Q: What is the target, and where is its site?

A: It is a VOC family protein from Actinomycetes. The site spans a helix bearing aromatic side chains, the strand and loop before it, and a long loop near the C-terminus.

Q: Here is the target sequence: MARLHDIVIDCARPAVTARFWAAALDGYAVAPYDDAELARLRALGIAGPEDDPTVLVEPRGVGPRLWCRLVPEPKRTRNRLHLDLVSPAPP

And here is the starting minibinder, of 88 residues: MDELDRAILDFLKEEPSSLEVEAAITIVLRRYQGIDPRVERFLREMGPRVDLRFDEDGYVTGIGFEREEDFEESKRRMIEILEERLRQ

Modelled complex:
Amino acid sequence: MARLHDIVIDCARPAVTARFWAAALDGYAVAPYDDAELARLRALGIAGPEDDPTVLVEPRGVGPRLWCRLVPEPKRTRNRLHLDLVSPAPP
Amino acid sequence: MDELDRAILDFLKEEPSSLEVEAAITIVLRRYQGIDPRVERFLREMGPRVDLRFDEDGYVTGIGFEREEDFEESKRRMIEILEERLRQ
């Protein structure tokens, strides 16, 4: 039996896509860039977090992590995977 | 209105990805269904042309598209709705 661990989202602008999902999903945030992460970017020759080709969006609680991964080729076909979303009812 | 509406509007203007656009549209529709007459008009006019999915209480949970023009029109309408709401 497997468990859903990560969802990988191929996208043109990982930092932008990651901020969208963090805003859209309750309890999710873009993983912070601490000194170790900034050192990783420097070692790869990446100017900063906005240019990171693999941006992590993580849940505070239970749930899969989201990896926004740079794929420069434009999407050519319709989605074959769809995500349905719910939220708490308004007060 | 709130920061989520602004974030969605800014994203819809910049990103061509259909998965994130589907999610963005779903969020707007779900938040304002039964509240904003422009969302009610969207549901009425675009509903026969797009794949709307609903929870058991009748609230939108997802949207899919068969035709690219319906996807682009839905995105355009969402931008207009959000611009109007934020204009307040």

How is each candidate judged?

A: It is compared with the parent sequence, the best design so far. Every structure, gain, loss and neutral result here is a computational estimate, not a measurement.

Q: What does R53F do in the binder's first strand?

A: It reduces predicted binding. R53 forms a salt bridge with target D84, which phenylalanine cannot make. That loss may be why the candidate has no reliably modelled pose.

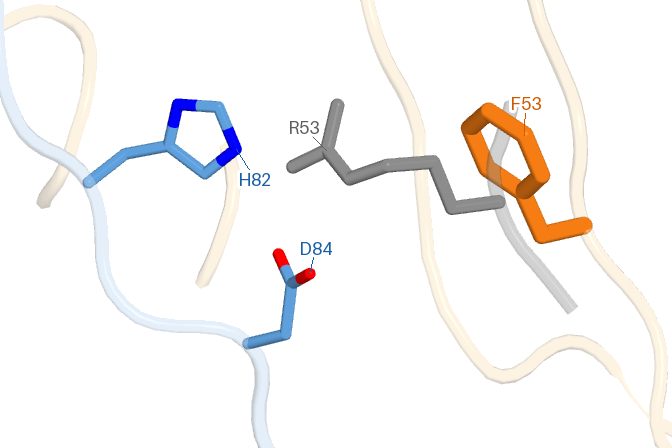
R53F is shown near target H82 and D84, with the old side chain gray, the new one orange and target residues blue. Each close-up shows one of several predicted models, with close polar atoms joined by dashes; some don't hold up in repeat predictions, and the text doesn't count them.

Q: And L19K, in the second helix?

A: Predicted binding is reduced. L19 only grazes the target around W21, L81 and L83, yet with lysine the binder's placement becomes uncertain. A charge probably suits these hydrophobic neighbors poorly.

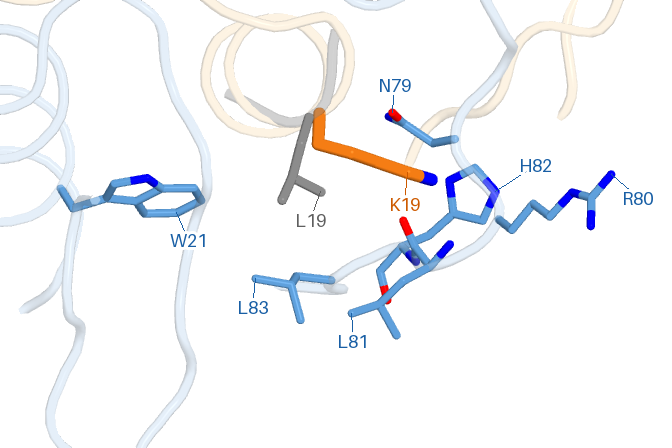
L19K is overlaid on the parent's pose near target W21, L81 and L83.

Q: What about I27K, further along that helix?

A: This also reduces predicted binding. I27 rests against target A24 and L85, nonpolar residues that offer lysine no charge partner, and no convincing complex emerges.

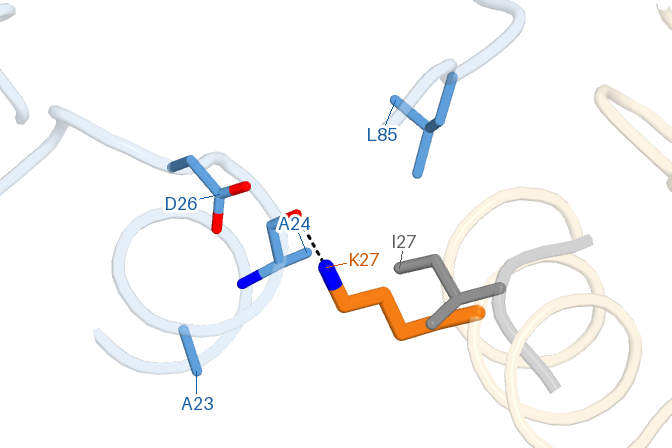
I27K appears beside target A24 and L85.

Q: How does E20D+E22K fare, in the same helix?

A: Predicted binding is essentially unchanged, so the parent sequence stays. D20 still touches target W21, but gives up glutamate's hydrogen bond to it and the packing against T17 and F20. K22 keeps the hydrogen bond to target H82 and loses N79. New packing by binder E14 and I27 may compensate.

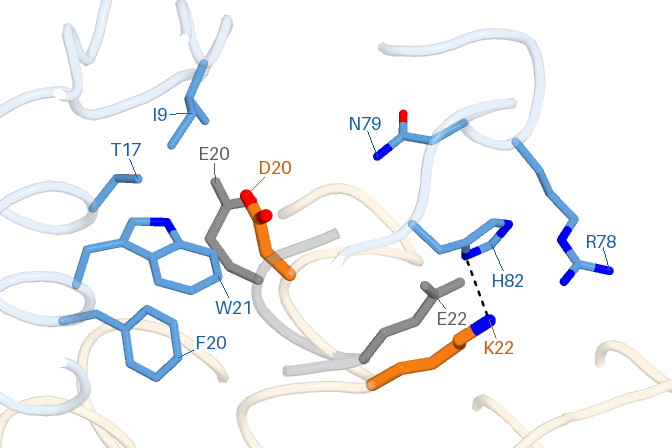
E20D+E22K is shown with target T17, F20, W21, N79 and H82.

Q: And R30V+V60A, in the second helix and a loop?

A: The pair reduces predicted binding. In the parent, R30 lies against target V86 and V60 brushes target L85. Both side chains shrink, but the pose is uncertain and neither replacement can be singled out.

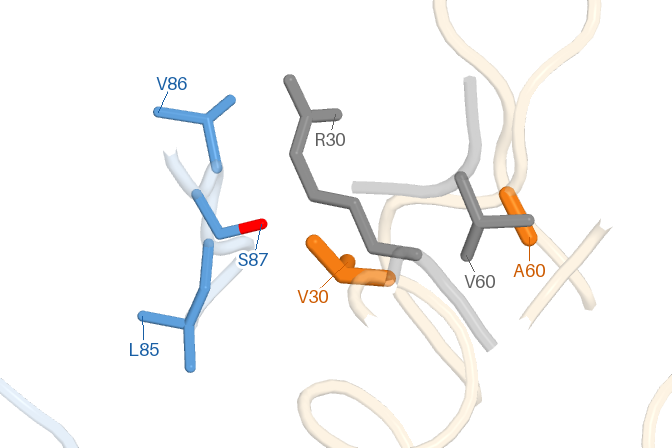
R30V+V60A appears near target L85, V86 and S87.

Q: What happens with E20S?

A: Predicted binding is greatly improved, and this becomes the parent sequence. Serine keeps the hydrogen bond and packing with target W21 while letting go of T17 and F20. Binder E14 now reaches target V16, and binder E15 meets target C11 and the A12 backbone. A small, neutral side chain plausibly avoids burying a charge beside aromatic rings.

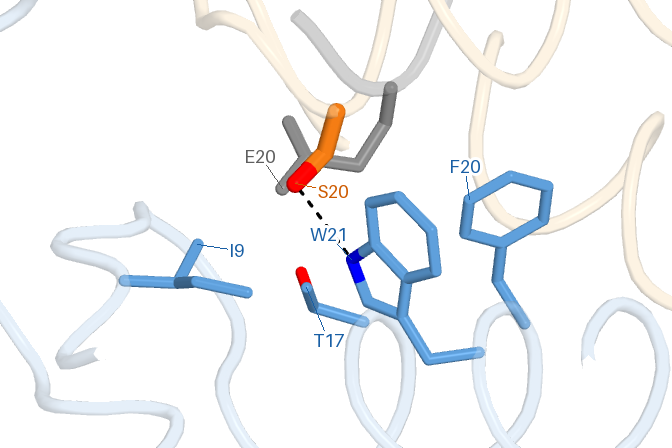
E20S is shown with target T17, F20 and W21.

Q: What about E68T, in the fourth helix?

A: It improves predicted binding and is carried forward. Neither residue has a lasting contact with the target, and binder P16 loses its packing against target P74, so the contacts do not explain the gain.

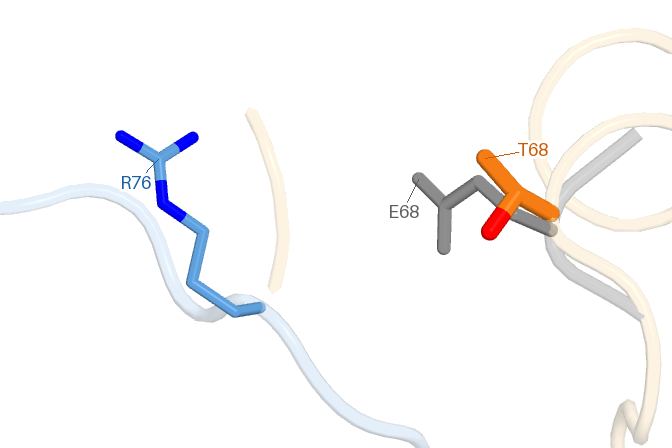
E68T appears with target R76.

Q: And F11L+S20W, across the first and second helices?

A: Predicted binding is sharply reduced. L11 keeps target T17 and F20 but loses V16. W20 reaches target I9 and the D10 backbone, but lacks serine's hydrogen bond to W21. Binder P16, I27 and R53 lose packing too, so tryptophan's bulk may shift the interface, though its effect is not isolated.

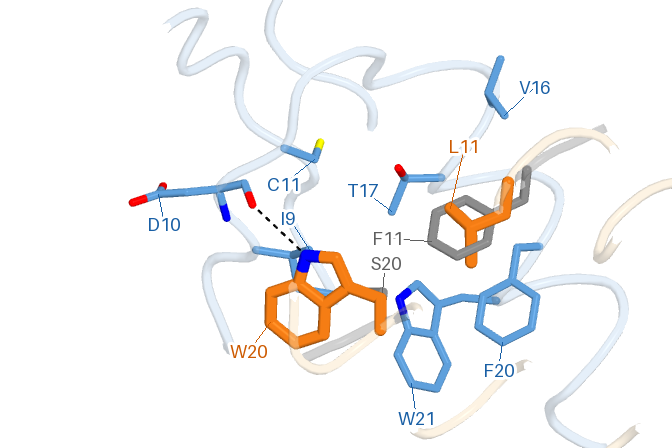
F11L+S20W is shown with target I9, D10, V16, F20 and W21.

Q: What if the pair is I8A+F11L, both in the first helix?

A: Predicted binding is improved, and both replacements join the parent sequence. A8 still touches target F20, and L11 again keeps T17 and F20. Binder E15 gains packing with target A12 and a hydrogen bond to T17, perhaps because smaller side chains let it settle closer. Neither replacement earns sole credit, but S20W now looks the likelier cause of the previous loss.

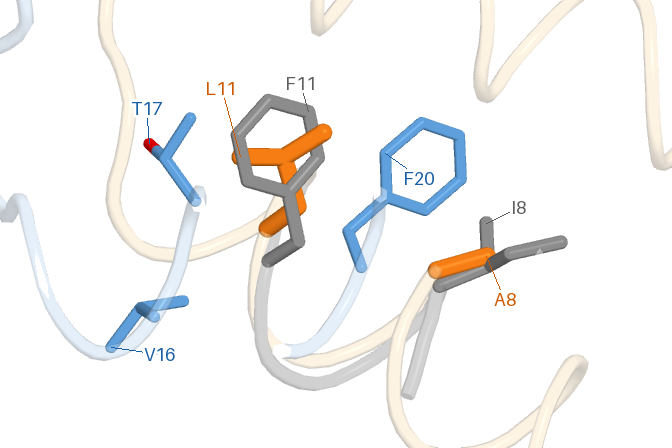
I8A+F11L appears beside target V16, T17 and F20.

Q: How does G62K do, in the second strand?

A: It reduces predicted binding. Glycine hardly meets target D84, whereas lysine forms a salt bridge with it and leans on H82. However, binder E22, R30 and R53 lose packing against target N79, V86 and D84, respectively, which seems to outweigh the new bridge.

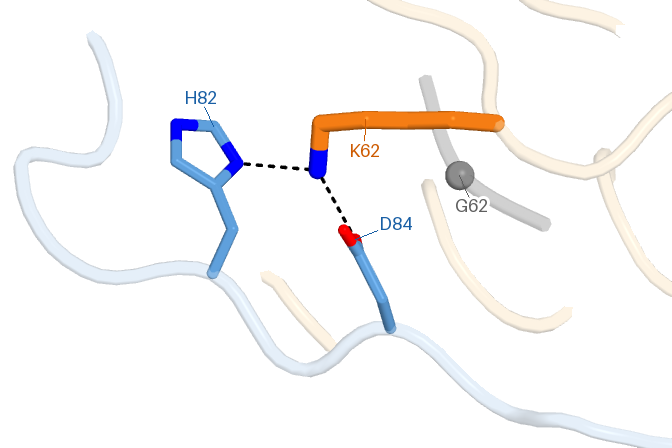
G62K is shown with target H82 and D84.

Q: And E15R, in the loop after the first helix?

A: The reduction in predicted binding is large. E15 hydrogen-bonds to target T17 and the backbone of A12 and R13. Arginine still touches A12, but trades those bonds for one to the target P72 backbone. As a donor, it probably cannot fill a spot suited to a hydrogen-bond acceptor.

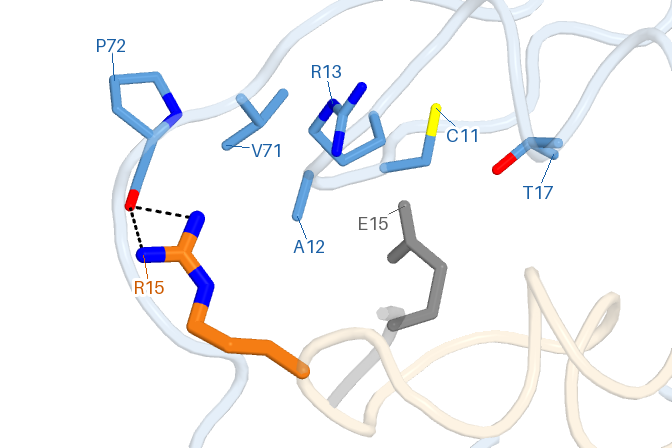
E15R appears with target A12, R13, T17 and P72.

Q: What does R30L do?

A: Predicted binding is about unchanged, and the parent keeps R30. Leucine retains contact with target V86 and swaps the hydrogen bond to S87 for packing, suggesting that the charge is dispensable here.

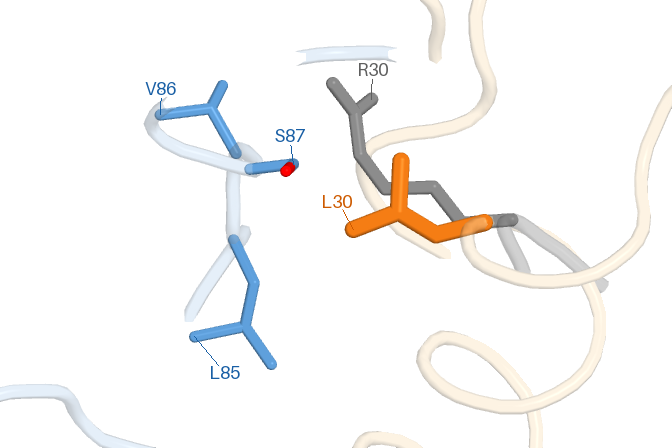
R30L is shown near target L85, V86 and S87.

Q: What about A23F, in the second helix?

A: Predicted binding is reduced. Alanine sits against target F20 and W21, and phenylalanine extends to L25, L83 and L85 as well. Binder T26 and R30 gain target L85, but binder I27 loses target F20 and R30 loses V86. The ring may wedge its neighbors out of position.

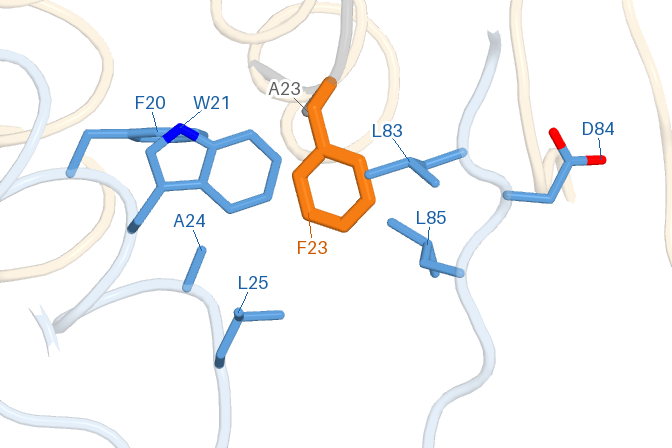
A23F appears among target F20, W21, L25, L83 and L85.

Q: And L11Y, back in the first helix?

A: It greatly reduces predicted binding. Tyrosine touches target T17 and F20 just as leucine does, so the contacts reveal little. Its bulk and polar hydroxyl may be hard to accommodate.

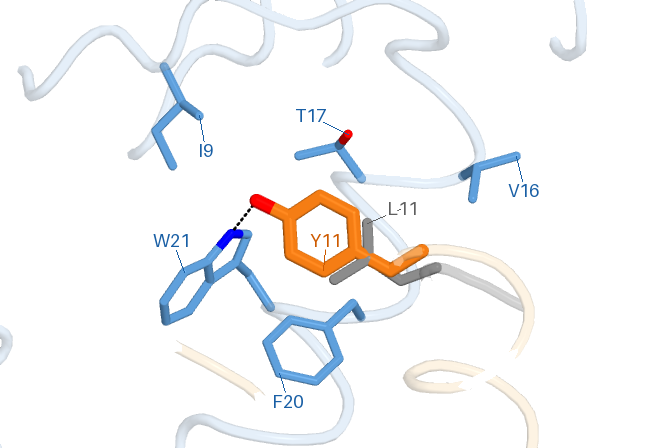
L11Y is shown with target T17, F20 and W21.

Q: How does L11I compare with the parent?

A: Predicted binding is reduced, although isoleucine keeps target T17 and F20 and adds V16. Branching next to the backbone may fit this helical position less well.

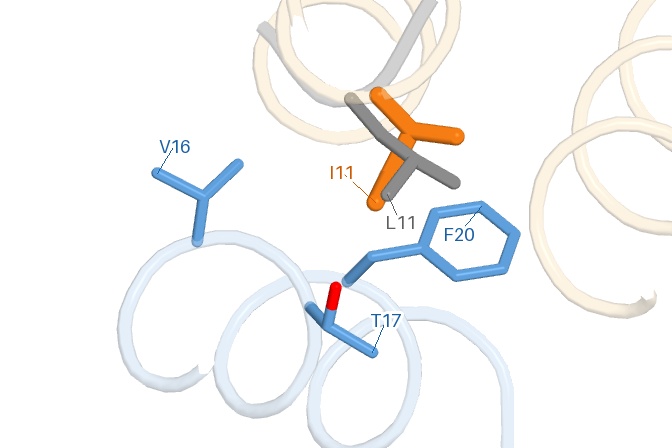
L11I appears beside target V16, T17 and F20.

Q: And E15Y+L19M, in the loop and second helix?

A: Together they reduce predicted binding. Tyrosine keeps the hydrogen bonds to target T17 and the R13 backbone, but not to A12. Methionine retains target L83 and exchanges W21 for I9 and L81, while binder E14 loses packing against target R13. Either replacement could be responsible.

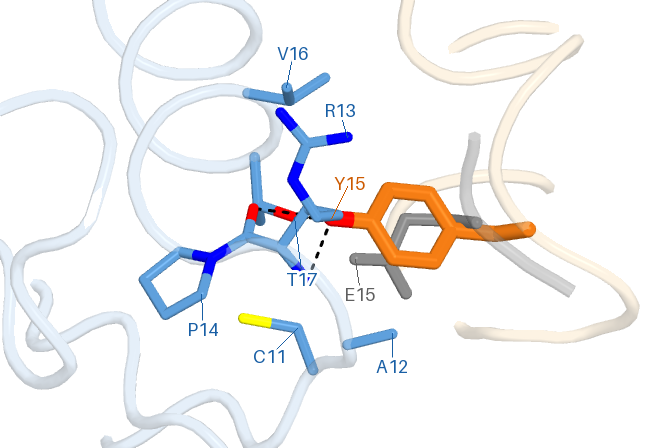
E15Y is shown with target C11, A12, R13 and T17.

Q: Which design is best overall?

A: It is I8A+F11L+E20S+E68T, with a confidently modelled interface and predicted binding greatly improved over the start. Its sequence is: MDELDRAALDLLKEEPSSLSVEAAITIVLRRYQGIDPRVERFLREMGPRVDLRFDEDGYVTGIGFERTEDFEESKRRMIEILEERLRQ

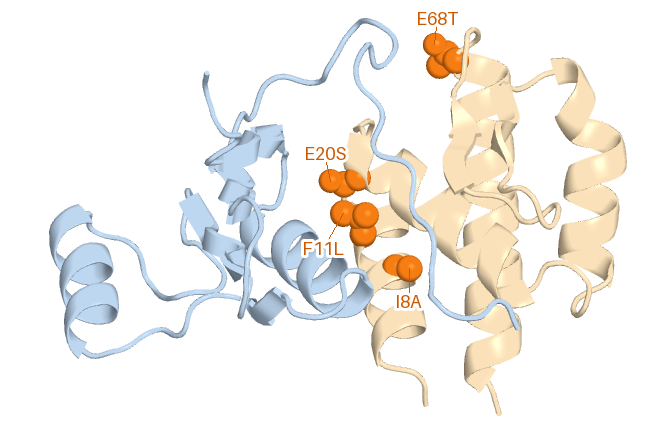
The final complex shows the target in pale blue, the binder in pale orange and the replaced side chains as orange spheres.

Q: So what does this target want from a binder?

A: The predictions favor compact side chains around target F20 and W21: a small, neutral hydrogen-bonding residue at binder position 20, alanine at 23, and A8 together with L11. Binder L19 and I27 supply hydrophobic packing that extends to target L83 and L85.

Polar anchors surround this core. Binder E15 bonds to target T17 and the nearby backbone, binder E22 to target N79 and H82, and binder T61 pairs its backbone with target L85. Binder E14 and R53 form salt bridges with target R13 and D84, respectively. Binder position 30 accepts arginine or leucine, and threonine is favored at 68 for unclear reasons.

In the binder, the predictions disfavor lysine at 19, 27 or 62, arginine at 15, tyrosine or isoleucine at 11, and large rings at 23, 53 and probably 20. Added contacts tend not to help when they displace existing ones.